Engineer: The starting design is an antibody Fv against a flavodoxin-like domain-containing protein from Methanobacterium spitsbergense.

Target sequence: MSKVEIYYFSGTGNSLHVARELKKRIPETKLIPIVSLLNEDVIETKGETIGFVFPIYLSSIPAPVRRFLKKKLI

Starting design: VH: EVQLVESGGGLVQPGGSLRLSCAASGYTISKRWIHWVRQAPGKGLEWIGGILRRVDIEIFSPKFKGRFTISADTSKNTAYLQMNSLRAEDTAVYYCARAERRMSLGYWGQGTLVTVSS VL: DIQMTQSPSSLSASVGDRVTITCRASSSDVDDYVHWYQQKPGKAPKLLIYSADTLESGVPSRFSGSRSGTDFTLTISSLQPEDFATYYCQQSFEDYTFGQGTKVEIK

Predicted structure:
Amino acid sequence: MSKVEIYYFSGTGNSLHVARELKKRIPETKLIPIVSLLNEDVIETKGETIGFVFPIYLSSIPAPVRRFLKKKLI
Amino acid sequence: EVQLVESGGGLVQPGGSLRLSCAASGYTISKRWIHWVRQAPGKGLEWIGGILRRVDIEIFSPKFKGRFTISADTSKNTAYLQMNSLRAEDTAVYYCARAERRMSLGYWGQGTLVTVSS
Amino acid sequence: DIQMTQSPSSLSASVGDRVTITCRASSSDVDDYVHWYQQKPGKAPKLLIYSADTLESGVPSRFSGSRSGTDFTLTISSLQPEDFATYYCQQSFEDYTFGQGTKVEIK
Repeated sequence: MSKVEIYYFSGTGNSLHVARELKKRIPETKLIPIVSLLNEDVIETKGETIGFVFPIYLSSIPAPVRRFLKKKLI
Repeated sequence: EVQLVESGGGLVQPGGSLRLSCAASGYTISKRWIHWVRQAPGKGLEWIGGILRRVDIEIFSPKFKGRFTISADTSKNTAYLQMNSLRAEDTAVYYCARAERRMSLGYWGQGTLVTVSS
Repeated sequence: DIQMTQSPSSLSASVGDRVTITCRASSSDVDDYVHWYQQKPGKAPKLLIYSADTLESGVPSRFSGSRSGTDFTLTISSLQPEDFATYYCQQSFEDYTFGQGTKVEIK
């Protein structure tokens, strides 16, 4: 299992690019697309370190990311 | 029992537009991802895009972004694929499918044929 | 985008044979977000395996999936007459691309 899990949201591709560059530099990292989890209430995490990569629009977190961050992580 | 039924396919001339419907039954369409996938005659499967109406988010293959749009009407329990500026290479059977875990496509409609020809 | 390269493009087999179909992802980013579908002529695809190795409900146990790195394998342990079809892999990490398909035909 990967030691690092990076959850990402990317509207224009820039955030996925950042997430990919982090994965290249951090051993045992996997990337998890937030869009795949938006209709789940409970998110199981398996990493020792949990990261998040997403864009900021007009000093605001995108609504899908806000909804994801409110979910129960276990 | 979950069912998806596509409709609205037919013959259209190049440059034309067409709207396909995906009527869902057995669940509330806004609560799950709905995707569109097409298959040209004798060819493989090609993902177009999807929508999760509950969160108002759409995702698209870069190939179709701009020409095609996806929407859903919760009151009719129906998703739509709006296709504009159609070309001969858009001739295909168009399927809608409901995504399950890991965005796997667990429920499919029967497909509707779109033919783009002069 | 992420390419899913499926091999072989076609194969001929007899009832009772063990059949193996391989799909290679162009990026490890897919992790286990790889799924397998069966499609018979004139029909919609049917999900067989999701998350690389999990059997979909109602799918016979002769179907199995496995992963080694970026190589994903669909196996039919003992081919049945109803298994002659085209099989597709698909990744669902980014842009959700399908493999080119593998047609399994009667020998």

How does it sit?

Analyst: The structures and binding effects described here may be believable, but all are computed and none is measured. Numbering is sequential along each chain.

Heavy-chain Trp33, Leu52 and Met103 cover target Val35, Leu38 and Ser36, while heavy-chain Val55 and Ile57 meet target Pro64. Light-chain Phe93 lies against target Tyr8, Leu16, Leu31 and Pro33. Light-chain Asp29 and Asp31 form salt bridges with target Arg20, Lys23 and Lys30.

Engineer: The first trial is heavy-chain Val55→Ile with light-chain Tyr96→Phe. What happens?

Analyst: Predicted binding is reduced. Isoleucine keeps target Pro64 and Arg67 and adds Leu38, but phenylalanine loses tyrosine's faint touch on target Val35. Light-chain Ser28 also loses its hydrogen bond to target Lys23. The mutations' effects cannot be separated here.

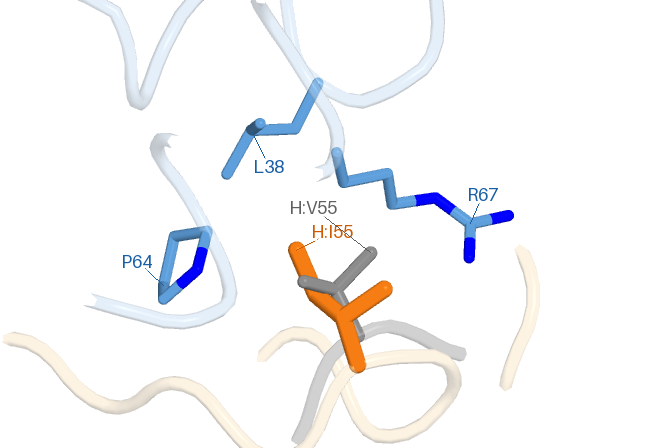
Heavy-chain Val55→Ile, old side chain gray and new orange, with target Leu38, Pro64 and Arg67 in blue. Only one of the repeated predictions is pictured each time, with dashes for its possible hydrogen bonds; a bond that most other predictions lack is treated as absent in the text.

Engineer: What about heavy-chain Trp33→Ile with light-chain Asp29→Trp?

Analyst: That is predicted to be very damaging, and no reliable pose emerges. The original tryptophan hydrogen-bonds to target Val35's backbone, and the aspartate pairs with target Arg20 and Lys23. The replacements cannot reproduce those interactions, which may explain the drop.

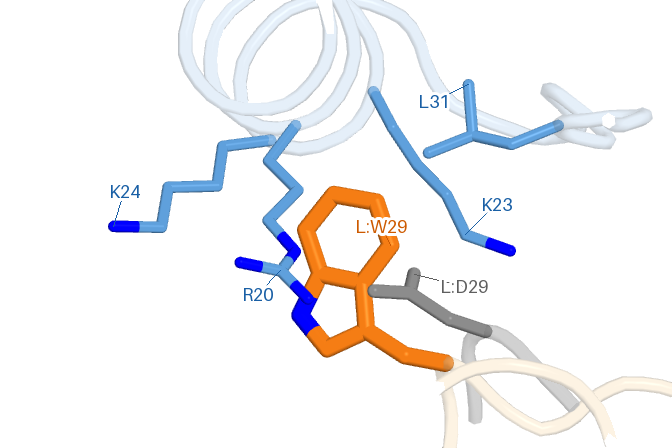
Light-chain Asp29→Trp near target Arg20 and Lys23.

Engineer: And heavy-chain Arg32→Lys with light-chain Tyr33→Phe?

Analyst: Computed binding goes up, making this the current lead. Where tyrosine meets only target Pro33, phenylalanine also reaches Ile32, Ser36 and Leu37, a largely nonpolar patch that may suit a ring without a hydroxyl. Lysine rests against target Asn39, which arginine only grazes, and heavy-chain Trp33 gains a backbone hydrogen bond to that residue. Either mutation could contribute, and both carry forward.

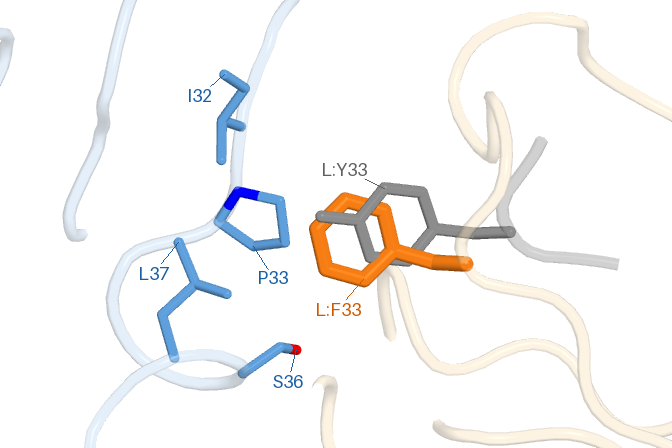
Light-chain Tyr33→Phe beside target Ile32, Pro33, Ser36 and Leu37.

Engineer: How do light-chain Phe33→Ala and Phe93→Asp fare?

Analyst: Predicted binding is greatly reduced, and the binder cannot be placed confidently. In the current lead, both rings pack around target Pro33. Alanine probably leaves a gap, while aspartate would bring a charge against target Leu16 and Leu31.

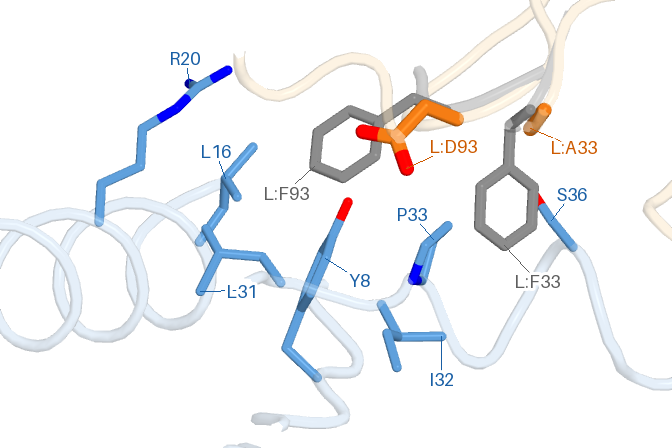
Light-chain Phe93→Asp and Phe33→Ala, laid onto the earlier design's pose, near target Tyr8, Leu16, Leu31 and Pro33.

Engineer: Next is heavy-chain Glu100→His with light-chain Asp31→Glu and Phe33→Leu.

Analyst: The combination is computed to be strongly unfavorable. Leucine keeps only target Pro33 from the ring's patch, and glutamate shifts the salt bridge from target Lys30 to Lys23. Heavy-chain position 100 just brushes target Asn39 either way. Heavy-chain Met103 and light-chain Tyr96 lose hydrogen bonds to target Ser36, and new salt bridges elsewhere apparently fail to compensate.

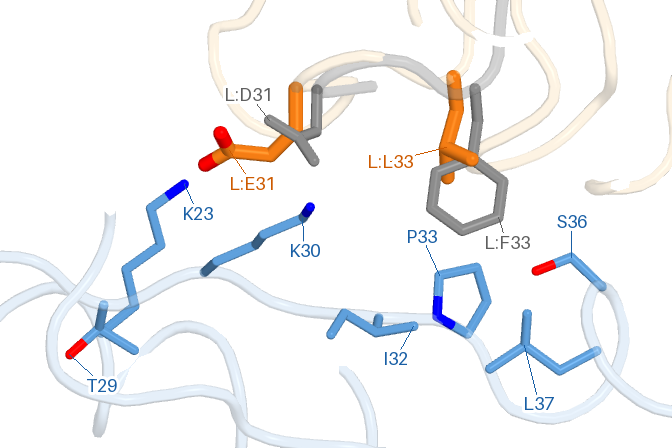
Light-chain Phe33→Leu and Asp31→Glu with target Lys23, Lys30, Pro33 and Ser36.

Engineer: What of heavy-chain Arg54→Tyr with light-chain Phe93→Ala?

Analyst: Computed binding goes down. Tyrosine replaces a like-charge encounter with target Arg67 by a hydrogen bond, which looks useful. Alanine, however, gives up the ring's packing against target Tyr8, Leu16, Leu31 and Pro33, and that probably outweighs any gain.

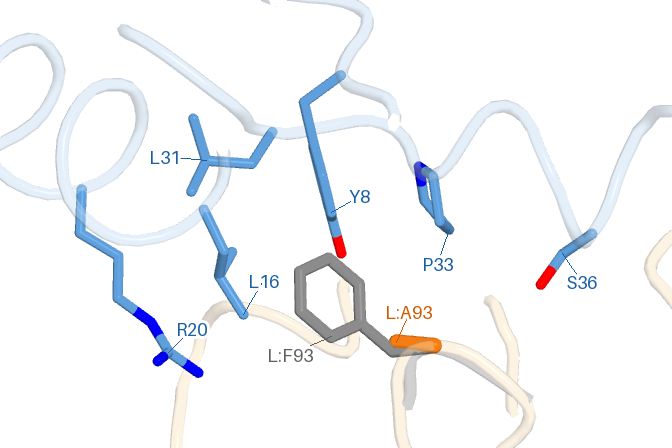
Light-chain Phe93→Ala near target Tyr8, Leu16, Leu31 and Pro33.

Engineer: And light-chain Asp31→Phe with Phe93→Tyr?

Analyst: Predicted binding is essentially unchanged, so the current lead stays. The new phenylalanine touches target Lys30 without aspartate's salt bridge. Tyrosine keeps target Leu31 and Pro33 and hydrogen-bonds to that leucine's backbone, but loses Tyr8 and Leu16. The new bond may offset some losses.

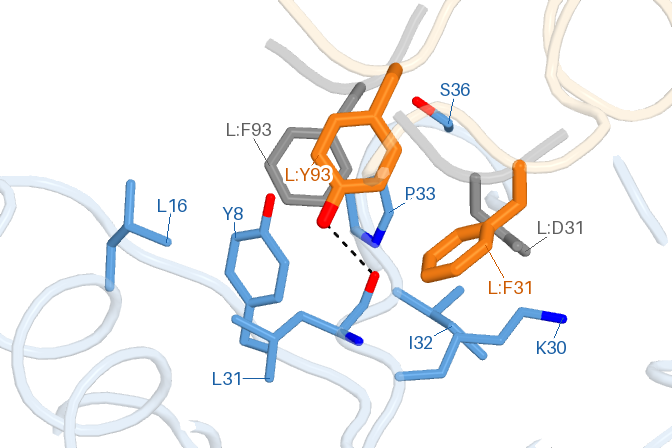
Light-chain Phe93→Tyr and Asp31→Phe around target Lys30, Leu31 and Pro33.

Engineer: What does heavy-chain Ala99→Ile with light-chain Glu94→Asp do?

Analyst: It is predicted to be very harmful, leaving the pose uncertain. Alanine's backbone hydrogen-bonds to target Asn39, and a bulky, branched replacement could obstruct that approach. Shortening the glutamate might also disturb its salt bridge with target Arg20.

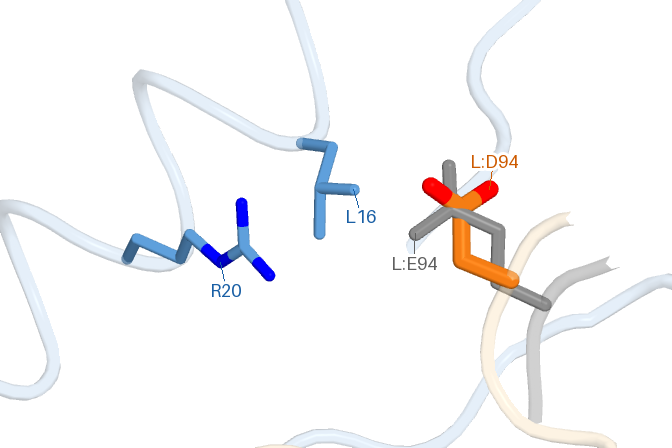
Light-chain Glu94→Asp beside target Leu16 and Arg20.

Engineer: The next trial combines heavy-chain Lys31→Arg, Trp33→Phe and Ala99→Gly.

Analyst: Predicted binding is improved, and all three enter the current lead. Phenylalanine gives up tryptophan's hydrogen bond to target Val35 but packs against Val35 and Leu38. Glycine keeps the backbone bond to target Asn39, which arginine, like lysine, hardly reaches. That asparagine also gains a hydrogen bond from heavy-chain Lys32 and packing from heavy-chain Met103. Smaller residues may let the loops settle closer, though no mutation is isolated.

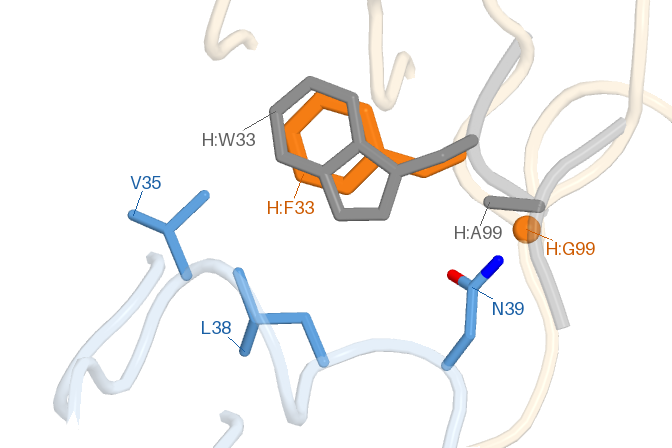
Heavy-chain Trp33→Phe and Ala99→Gly with target Val35, Leu38 and Asn39.

Engineer: How about heavy-chain Leu52→Val and Arg102→Ile?

Analyst: The pair is computed to be unfavorable. Valine seems too short to keep leucine's contact with target Leu38. Isoleucine preserves the backbone bond to target Glu40 and adds Leu37, but light-chain Phe33 loses that same leucine, and heavy-chain Arg101 stops packing against target Glu40.

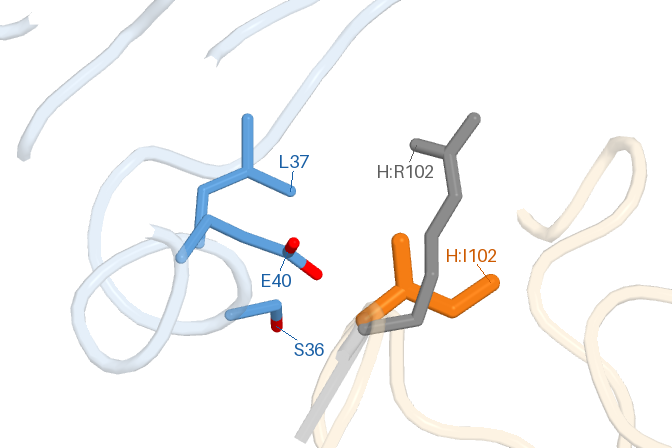
Heavy-chain Arg102→Ile near target Ser36, Leu37 and Glu40.

Engineer: And heavy-chain Val55→Leu with Arg102→Trp?

Analyst: Computed binding goes down sharply, with no dependable structure to inspect. In the current lead, valine fits against target Ala63, Pro64 and Arg67, and arginine's backbone bonds to target Glu40. Either replacement might crowd its site.

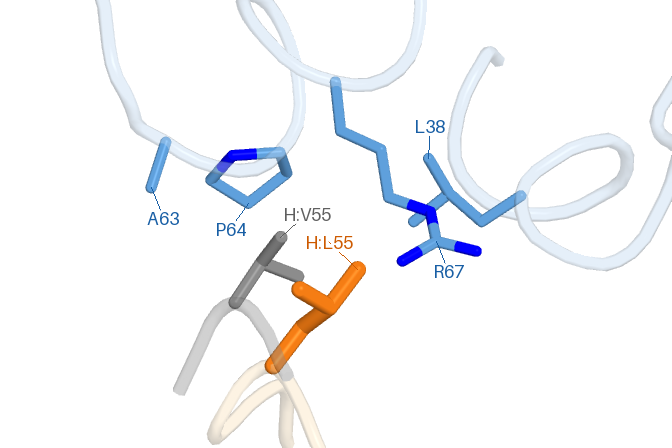
Heavy-chain Val55→Leu beside target Ala63, Pro64 and Arg67.

Engineer: What comes of heavy-chain Val55→Ile with light-chain Tyr96→Asn?

Analyst: Predicted binding is reduced. Isoleucine keeps valine's target partners, whereas asparagine loses tyrosine's hydrogen bond to target Ser36 and finds no lasting contact. Its shorter reach is the likelier cause.

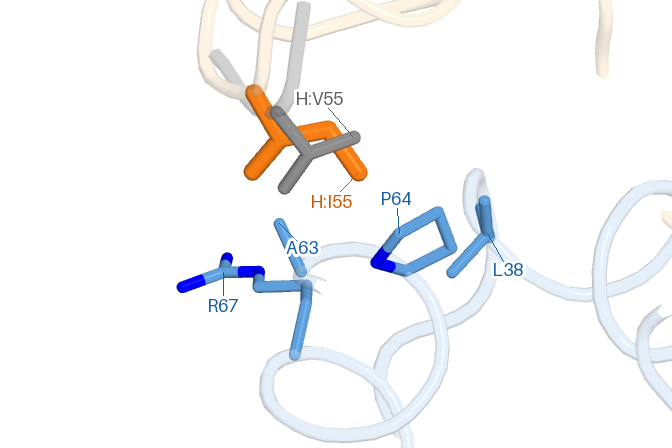
Heavy-chain Val55→Ile with target Leu38, Ala63, Pro64 and Arg67.

Engineer: Next come heavy-chain Ile59→Arg and Gly99→Phe.

Analyst: They are predicted to be severely damaging, and the complex has no trustworthy arrangement. Arginine puts a charge where isoleucine meets target Val35, and phenylalanine adds a ring where glycine's backbone bonds to target Asn39. Crowding would fit the earlier heavy-chain Ala99→Ile result, though neither trial isolates it.

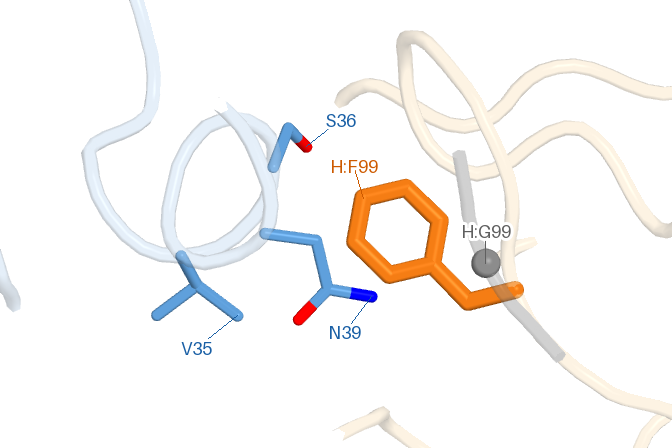
Heavy-chain Gly99→Phe near target Val35, Ser36 and Asn39.

Engineer: What if heavy-chain Val55→Ile accompanies light-chain Glu94→Asp?

Analyst: That is predicted to be tolerated, with no clear gain, so the current lead stands. Isoleucine again covers target Ala63, Pro64 and Arg67, and either acid only skims target Leu16. This suggests that their earlier partners, the light-chain Tyr96 replacements and heavy-chain Ala99→Ile, account for those losses.

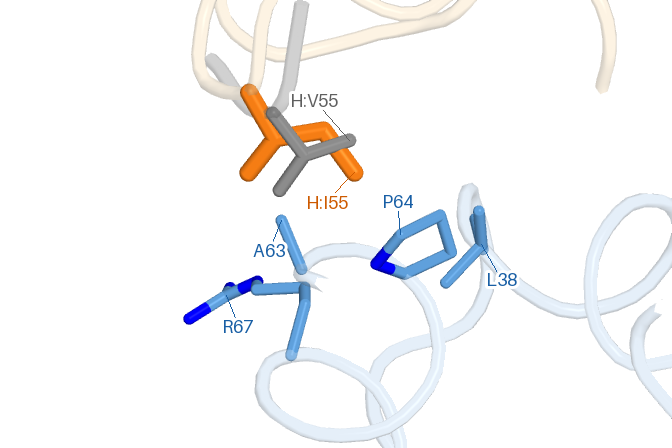
Heavy-chain Val55→Ile facing target Ala63, Pro64 and Arg67.

Engineer: And heavy-chain Ile57→Leu with light-chain Glu94→Ile?

Analyst: The pair is predicted to be helpful and joins the current lead. Leucine extends the contact from target Pro64 alone to Phe9 and Val35 too, perhaps because its branching fits this nonpolar surface better. Light-chain position 94 stays marginal beside target Leu16, though removing its charge could also contribute.

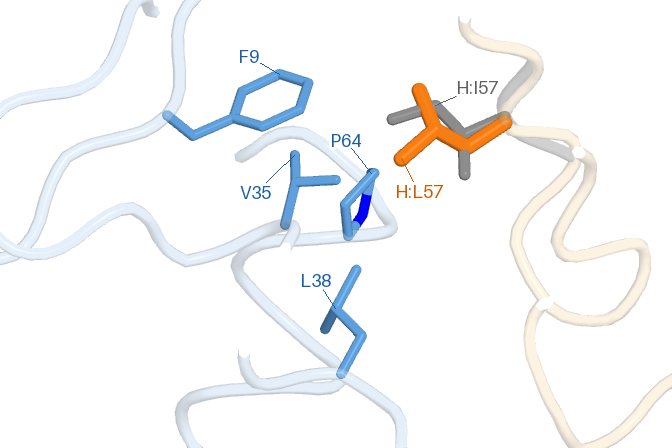
Heavy-chain Ile57→Leu among target Phe9, Val35, Leu38 and Pro64.

Engineer: How does heavy-chain Phe33→Tyr with light-chain Tyr96→Leu compare?

Analyst: Computed binding goes down. The new tyrosine keeps the ring's contacts and adds a hydrogen bond to target Val35's backbone, but heavy-chain Leu57 loses that valine. The light-chain leucine cannot supply the hydrogen bond to target Ser36, a plausible cost given the other replacements there.

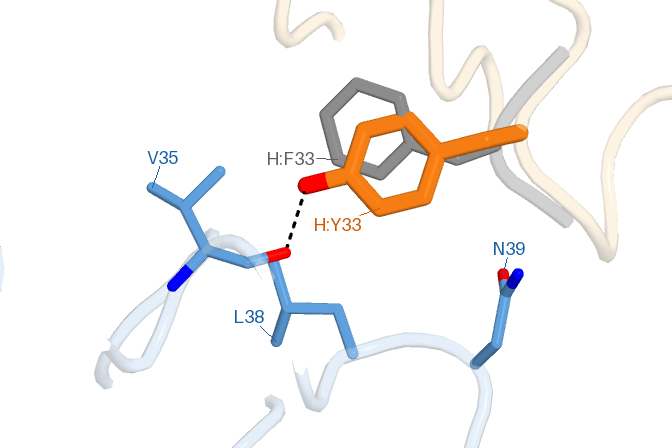
Heavy-chain Phe33→Tyr beside target Val35, Leu38 and Asn39.

Engineer: What about light-chain Phe33→Leu and Phe93→Ser?

Analyst: This is computed to be unfavorable. Leucine retains target Pro33 but loses Ile32, Ser36 and Leu37. Serine makes only glancing contacts, leaving target Leu16 and Leu31 altogether. Both probably offer too little nonpolar surface to replace the rings.

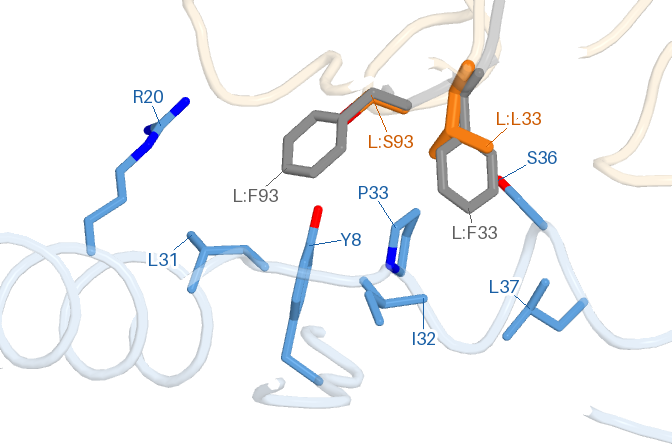
Light-chain Phe93→Ser and Phe33→Leu near target Tyr8, Leu31, Pro33 and Leu37.

Engineer: Which design is best overall?

Analyst: It carries heavy-chain Lys31→Arg, Arg32→Lys, Trp33→Phe, Ile57→Leu and Ala99→Gly, with light-chain Tyr33→Phe and Glu94→Ile. Predicted binding is greatly improved over the start, and the interface is modelled with confidence.

Final design: VH: EVQLVESGGGLVQPGGSLRLSCAASGYTISRKFIHWVRQAPGKGLEWIGGILRRVDLEIFSPKFKGRFTISADTSKNTAYLQMNSLRAEDTAVYYCARGERRMSLGYWGQGTLVTVSS VL: DIQMTQSPSSLSASVGDRVTITCRASSSDVDDFVHWYQQKPGKAPKLLIYSADTLESGVPSRFSGSRSGTDFTLTISSLQPEDFATYYCQQSFIDYTFGQGTKVEIK

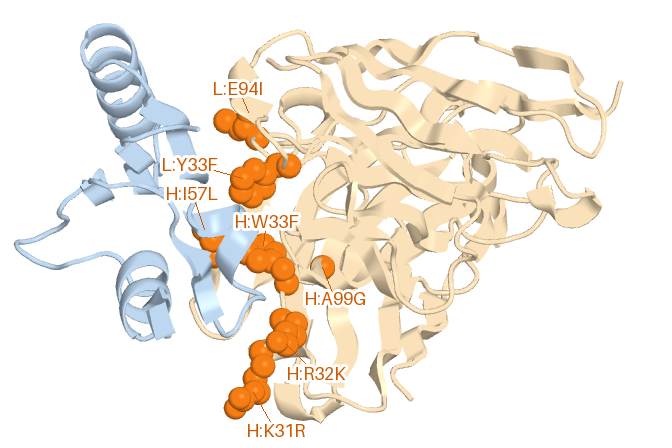
The whole final complex, target pale blue and binder pale orange, with side chains that differ from the start as orange spheres.

Engineer: So what does this target want from a binder?

Analyst: The predictions favor nonpolar packing along target Leu31 to Leu38. That means aromatic rings at light-chain positions 33 and 93, phenylalanine at heavy-chain 33, and aliphatic side chains like heavy-chain Leu52, Leu57 and Ile59. Valine or isoleucine suits heavy-chain 55, beside target Pro64.

They also favor hydrogen bonds to target Ser36, Asn39 and Glu40, supplied by light-chain Tyr96, heavy-chain Lys32 and the heavy-chain loop backbones, with a tiny residue at heavy-chain 99. Light-chain Asp29 and Asp31 complement the target's basic side chains, although the latter appears replaceable.

Because the mutations come in combinations, these preferences are inferences. On that evidence, the predictions argue against bulk at heavy-chain 99, charges in the nonpolar patches, replacing light-chain Tyr96, and trading the rings at light-chain 33 and 93 for smaller side chains.